The target is an anti-sigma factor antagonist from Streptomyces.

Target sequence: MIPLPHSPFTLTVEAGPGTVRLHLVGDLDYDTSDELAQHADQCLDTHPDLQDLRLDCTGLRFCDSTGISTLLMIHRKATARNVRLHLDSSPPFLERVLNTTGIRQLFSPAHTSQERDEQASPRDDTL

Starting minibinder: HSSRNLSEKYRRWIDERIDEQYLLFKKDLAHLGKKYGKKYSLSKEEFREMFEDFIEENAEELDPPEAFFEFLEELQKLILNQN

Structure prediction before any mutation:
């Protein structure tokens, strides 16, 4: 029984020591991006010892350019407060947009750490 | 026709990605159209010209991807709020 919610976007907050996690479900677009921005601002303002702000994108079904612009703005605000912004479990459609537009590295967990040397990925696309 | 003097990083970024960026914007328009029951359209040539105009007014402090998304946000606002 869910008679109240009719929003295409649901945001839930999970706070822990030095970390706040925001769970995104639905569409992040022109109508819903302000809600995310406001909650991110609140988290940054009310947790002065915050080290990591994590956006759990498991339930994210759509993200338009307003949504992306909002993620960039949140990244700038978090960086100004020495908080690392993470995009966790981002879906393939979002990863494609982030990579094709050249901003994926802004949200990488290795953004400030350069010790990301994992398994080699040999290219076999010759010919 | 266009007399814009874009920096090389912007020119290269646009030339390499304009088709993909226009497709992204068209998905934005289609989503808005379904949500609000309206039709929106903008040609790729108009899209490119508007982005280049935006860049001419833009300070050099932004890298091309950040400037692009600021442009897209402003363009969506223009389309939705001006009509």
């Amino acid at each position: 029984m869910i008679p109240l919610p009719h929003s295409p976007f649901t945001l839930t907050v999970e706070a822990g020591p030095g970390t706040v996690r925001l769970h995104l479900v639905g569409d992040l677009d022109y109508d819903t991006s302000d809600e995310l921005a406001q909650h991110a601002d609140q988290c940054l303002d009310t947790h002065p010892d915050l080290q990591d702000l994590r956006l759990d994108c498991t339930g994210l079904r759509f993200c338009d350019s307003t949504g992306i612009s909002t993620l960039l703005m949140i990244h700038r605000k978090a960086t100004a407060r020495n908080v690392r912004l993470h995009l966790d479990s981002s879906p393939p459609f979002l990863e494609r947009v982030l990579n094709t537009t050249g901003i994926r590295q802004l949200f990488s967990p290795a953004h400030t750490s350069q010790e990301r040397d994992e398994q080699a990925s040999p290219r076999d696309d010759t010919l | 026709h266009s007399s814009r003097n874009l920096s090389e990083k912007y020119r290269r970024w646009i030339d390499e990605r304009i088709d993909e960026q226009y497709l992204l914007f068209k998905k934005d328009l289609a989503h808005l159209g379904k949500k609000y029951g309206k039709k929106y359209s903008l040609s790729k040539e108009e899209f490119r010209e508007m982005f280049e105009d935006f860049i001419e007014e833009n300070a050099e402090e932004l890298d091309p991807p950040e400037a692009f998304f600021e442009f897209l946000e402003e363009l969506q606002k223009l389309i939705l709020n001006q009509n």

All structures and binding outcomes below are computed predictions, and none has been measured at the bench.

Step 1 is L24I, in the binder's first helix, where Leu24 rests against target Val97. The variant outperforms the start in silico by a wide margin and becomes the incumbent. Ile24 only grazes target Ser65, Val97, Thr100 and Thr101, while binder Lys27 comes near the like-charged target Arg96. The β-branched shape may suit this surface better, but the contacts don't explain so large a gain.

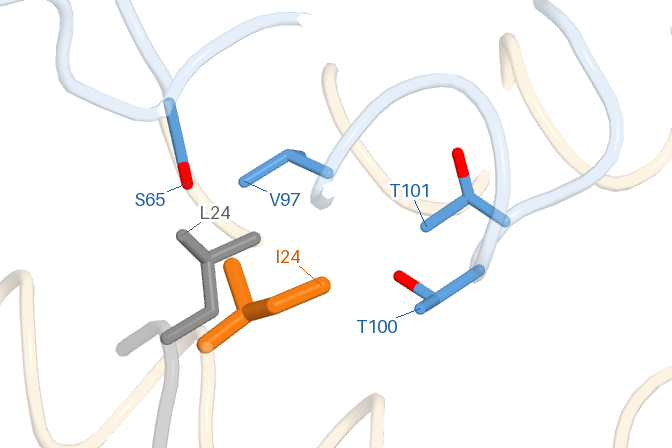
L24I beside target Ser65, Val97, Thr100 and Thr101, with the old side chain gray, the new one orange and target residues blue. These views use one predicted model apiece and draw its polar contacts as dashes; the text follows the consensus of the predictions, so the two can differ.

Step 2, L72K, replaces a leucine in the binder's third helix that leans on target Ser65. It underperforms badly, and the incumbent stays. The binder cannot be placed reliably on the target, possibly because a charged side chain is costly to bury where a nonpolar one sat.

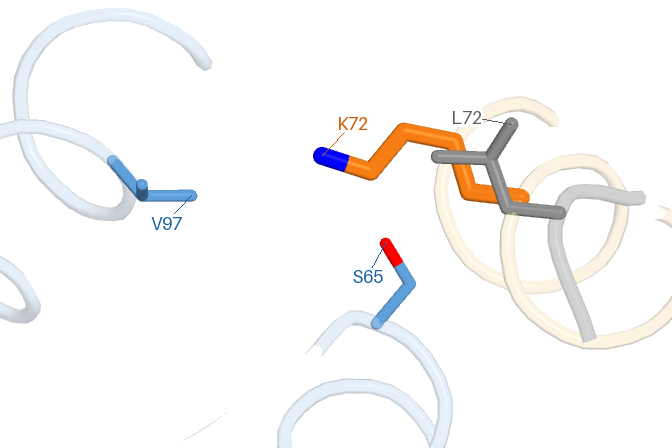
L72K with target Ser65 and Val97.

Step 3 is E70K, also in helix 3, where Glu70 brushes target Ser69 and Arg76. This outperforms the incumbent and is carried forward. Lys70 keeps only the faint contact with Ser69, and binder Glu20 comes away from target Thr100. Swapping an acid for a base near an arginine would not normally help, so the reason is unclear.

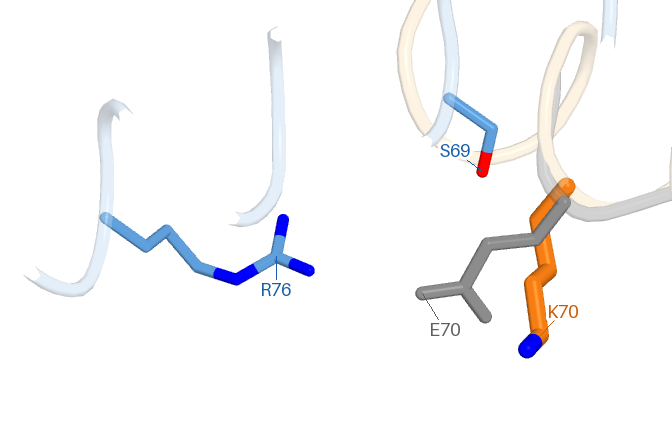
E70K with target Ser69 and Arg76.

In step 4, F51L changes a helix 2 residue with no lasting target contact. The prediction is about level, and the edit is not kept. Leu51 also stays off the interface, which probably explains the indifference.

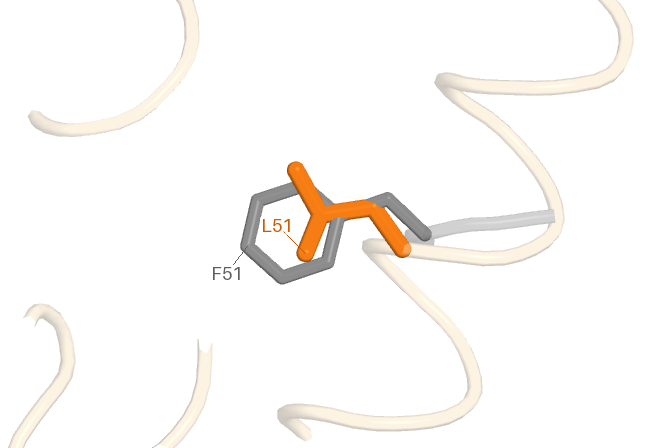
F51L, with no target residue near enough to draw.

Step 5 is R17N+F69I. Arg17, in helix 1, hydrogen bonds to the backbone of target Thr100. Phe69, in helix 3, nestles among target Ser65, Ile68, Ser69, Leu72, Val97, Thr101 and Ile103. The pair heavily underperforms the incumbent and is dropped. No dependable bound arrangement emerges. Removing the ring from that largely hydrophobic patch is a plausible cause, though the two edits can't be separated here.

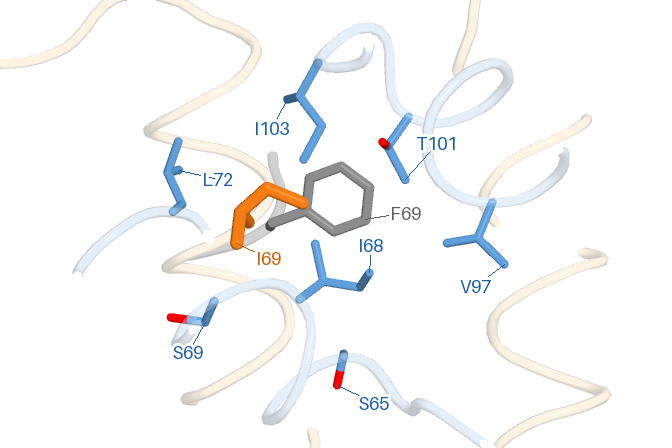
F69I amid target residues including Ile68, Leu72, Val97 and Ile103.

Step 6, Q21L+G33K, alters two helix 1 positions that make no consistent contact with the target. Together they outperform the incumbent in silico, and both are kept. Leu21 just reaches target Thr101, while Lys33 stays clear. A little extra nonpolar surface could help, as could replacing a flexible glycine within a helix, but neither edit is tested alone.

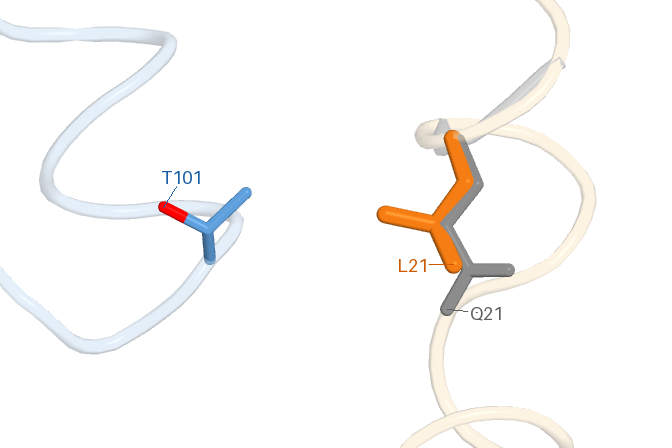
Q21L with target Thr101.

Step 7 tries E73T in helix 3, where Glu73 lies against target Thr66 and Ser69 and hydrogen bonds to the latter. It roughly ties with the incumbent, which stays. Thr73 skims target Ser65, Thr66 and Ser69 without that hydrogen bond, suggesting the bond contributes little.

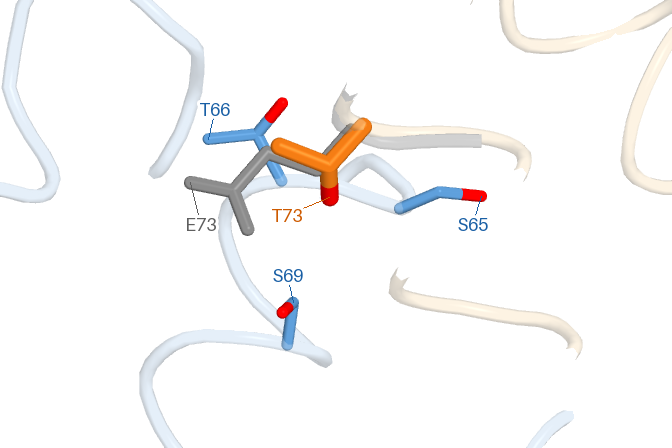
E73T with target Ser65, Thr66 and Ser69.

Step 8 is E61K+F69I, pairing a binder loop residue that is off the interface with the ring that spans the target's hydrophobic patch. The result underperforms by a large margin and is discarded. Lys61 finds no partner. Ile69 holds on to target Ile68, Ser69 and Leu72 but loses Ser65, Val97, Thr101 and Ile103. Binder Phe68 picks up target Thr101, among other shifts. Isoleucine seems too short to bridge the patch, although E61K may share the blame.

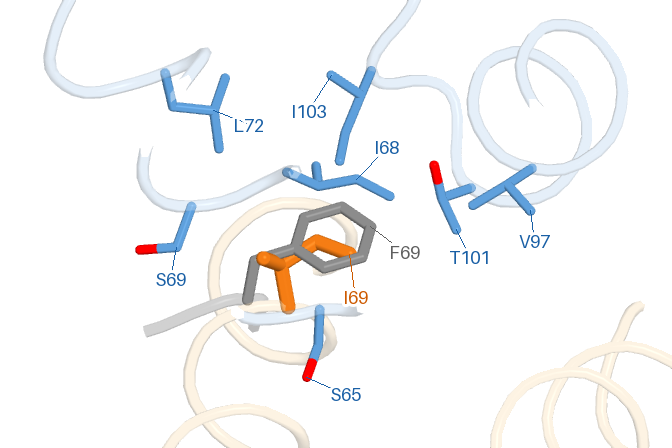
F69I facing target Ile68, Ser69, Leu72 and their neighbors.

Step 9, F69A+Q76R, changes the same ring along with helix 3's Gln76, which hydrogen bonds to target Asp64 and Thr66. In silico it underperforms severely, so neither edit is kept. The modelled complex is too uncertain to read contacts from. Alanine would presumably leave most of the ring's space empty, but the arginine's share of the loss is unknown.

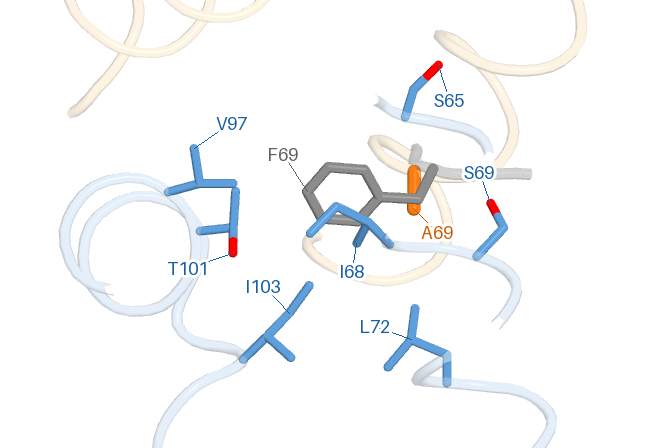
F69A amid target residues including Ile68, Leu72, Val97 and Ile103.

Step 10 is P65I, near the start of helix 3, where the proline sits against target Thr101 and Ile103. It underperforms, and proline stays. Ile65 touches the same pair, but other contacts disappear: binder Trp13 with target Thr101, binder Arg17 with the backbone of target Thr100, and binder Glu73 with target Thr66. Proline's compact, rigid shape may help the binder seat so that those contacts can form.

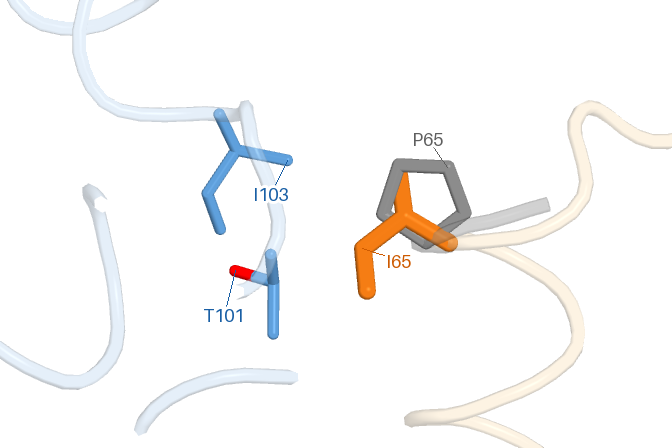
P65I with target Thr101 and Ile103.

Step 11, Q76M, replaces the binder amide that bonds to target Asp64 and Thr66. The variant underperforms the incumbent and is set aside. Met76 has no stable contact with the target. Elsewhere, binder Phe68 meets target Thr101, and binder Lys27 approaches target Arg96. A nonpolar side chain is likely a poor match for this polar spot.

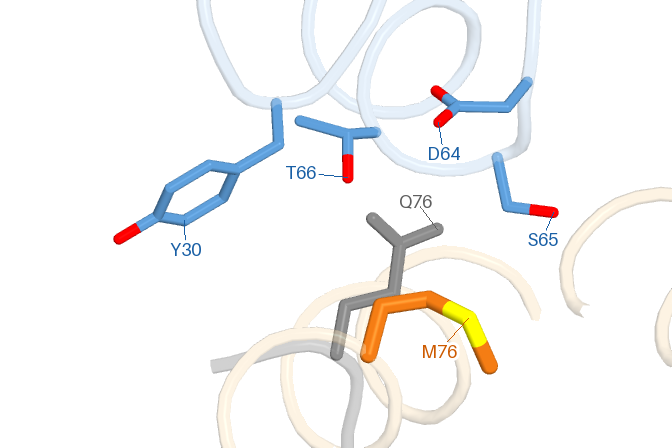
Q76M with target Tyr30, Asp64, Ser65 and Thr66.

In step 12, L62I edits a binder loop leucine that lightly touches target Arg76. Performance is essentially unchanged, and the incumbent holds. Ile62 loses even that contact, which apparently matters little.

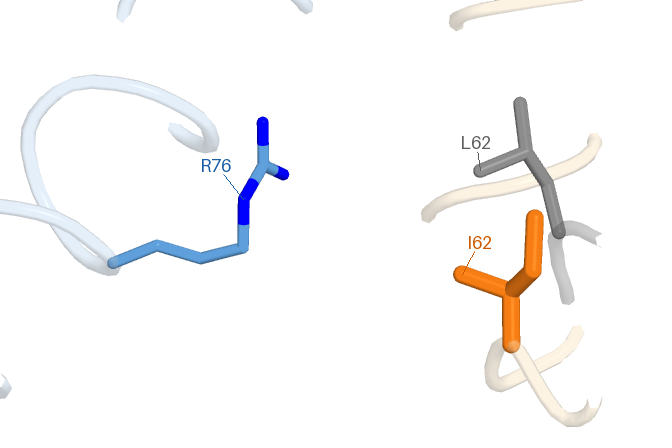
L62I with target Arg76.

Step 13 is K27E+F69I. In the incumbent, helix 1's Lys27 has no regular partner, while Phe69 covers the hydrophobic patch. This combination greatly underperforms in silico and is not kept. Glu27 forms a salt bridge with target Arg96, but Ile69 again reaches only target Ile68, Ser69 and Leu72. Binder Asp28 also loses its bond to the backbone of target Ser65, and binder Glu66 its salt bridge with target Arg76. F69I fares badly with each different companion edit, which points to the missing ring without isolating it.

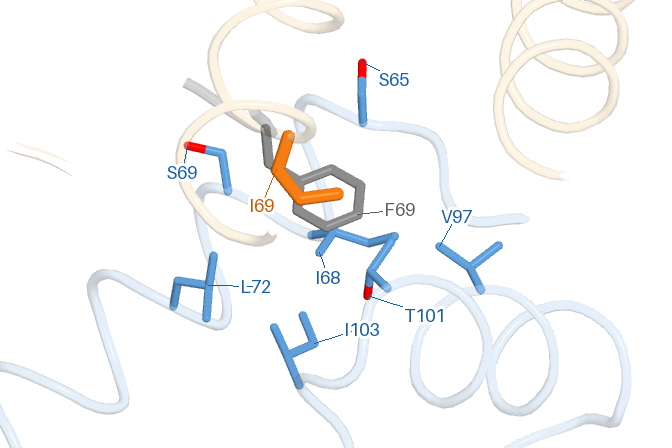
F69I with target residues including Ile68, Ser69, Leu72 and Val97.

Step 14, Q76N, shortens the binder side chain that reaches target Asp64 and Thr66. It performs on a par with the incumbent, so glutamine remains. Asn76 makes only glancing contact with target Ser65 and Thr66. Both asparagine and methionine give up the hydrogen bonds, yet only methionine underperforms, so a neutral polar group may matter more than those particular bonds.

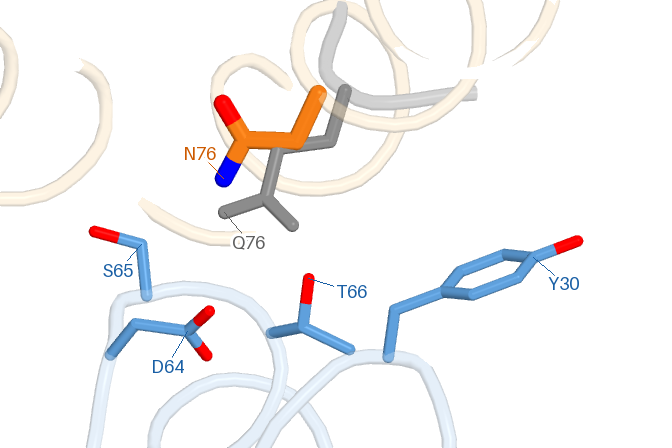
Q76N with target Tyr30, Asp64, Ser65 and Thr66.

Step 15 is E20D in helix 1, where the incumbent's Glu20 is back against target Thr100. The two designs come out about even, and the edit is left behind. Asp20 keeps the contact and the charge, so either length seems to serve.

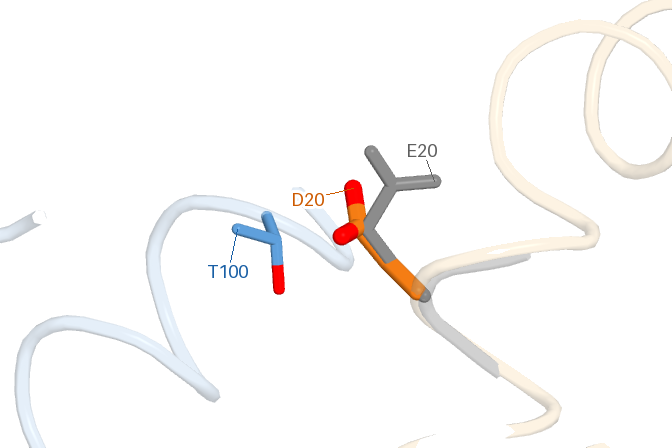
E20D with target Thr100.

Step 16, R17H+Q76R, changes the arginine bonded to the backbone of target Thr100 and the glutamine bonded to target Asp64 and Thr66. It underperforms the incumbent by a long way and is dropped. His17 preserves the backbone bond. Binder Arg76 forms a salt bridge with target Asp64, hydrogen bonds to Ser65 and Thr66, and lies against Tyr30 and Ser65. Meanwhile, binder Glu73 loses its close fit with target Thr66 and Ser69. The bulky arginine might disturb its neighbor, but the contacts don't account well for the loss, and either edit could be responsible.

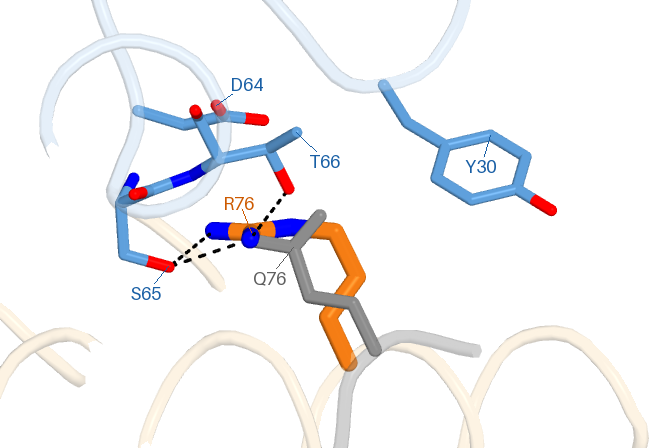
Q76R with target Tyr30, Asp64, Ser65 and Thr66.

The best design overall carries Q21L+L24I+G33K+E70K. It far outperforms the start in silico, and its interface is predicted with confidence.

Final sequence: HSSRNLSEKYRRWIDERIDELYLIFKKDLAHLKKKYGKKYSLSKEEFREMFEDFIEENAEELDPPEAFFKFLEELQKLILNQN

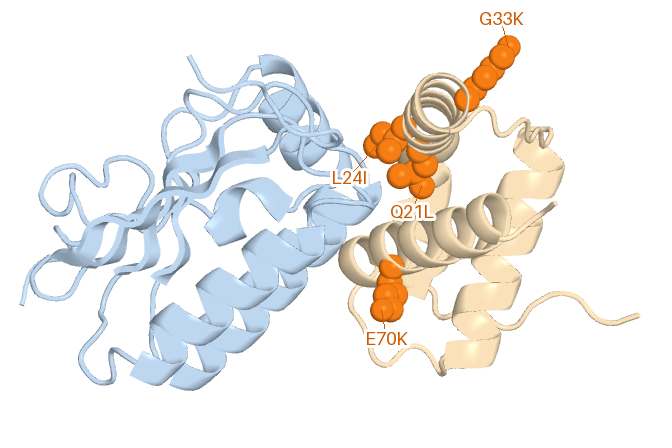
The whole final complex, with the target pale blue, the binder pale orange and side chains that differ from the start as orange spheres.

For this target, the predictions favor a large aromatic side chain at binder position 69, reaching across the helical patch of target Ile68, Leu72, Val97 and Ile103. Every variant without that phenylalanine underperforms heavily, though each carries a second edit. Around the ring, they favor binder Ile24 against target Val97, binder Pro65 against target Thr101 and Ile103, and a nonpolar binder Leu72 over target Ser65. Binder position 76 does best with a neutral amide, either glutamine or asparagine. Lys70 and the pairing of Leu21 with Lys33 also help the binder in silico, despite making little contact.

Other binder residues complete the modelled interface. Trp13 and Arg17 bond to the target backbone at Thr101 and Thr100, Asp28 bonds to target Ser65, and Glu66 pairs with target Arg76. Binder His31, Lys35 and Tyr36 meet the target's acidic loop residues Asp29 and Asp31, with binder Leu80 on target Tyr30. None of these is edited alone, so their importance is inferred from the structure.

The predictions tolerate the substitutions tried at binder positions 20, 51, 62 and 73. They argue against shrinking Phe69, putting lysine at 72, trading Pro65 for isoleucine, or placing methionine, and possibly arginine, at 76. They also caution against judging a design by a new salt bridge, since variants that gain one with target Arg96 or Asp64 still fall far behind.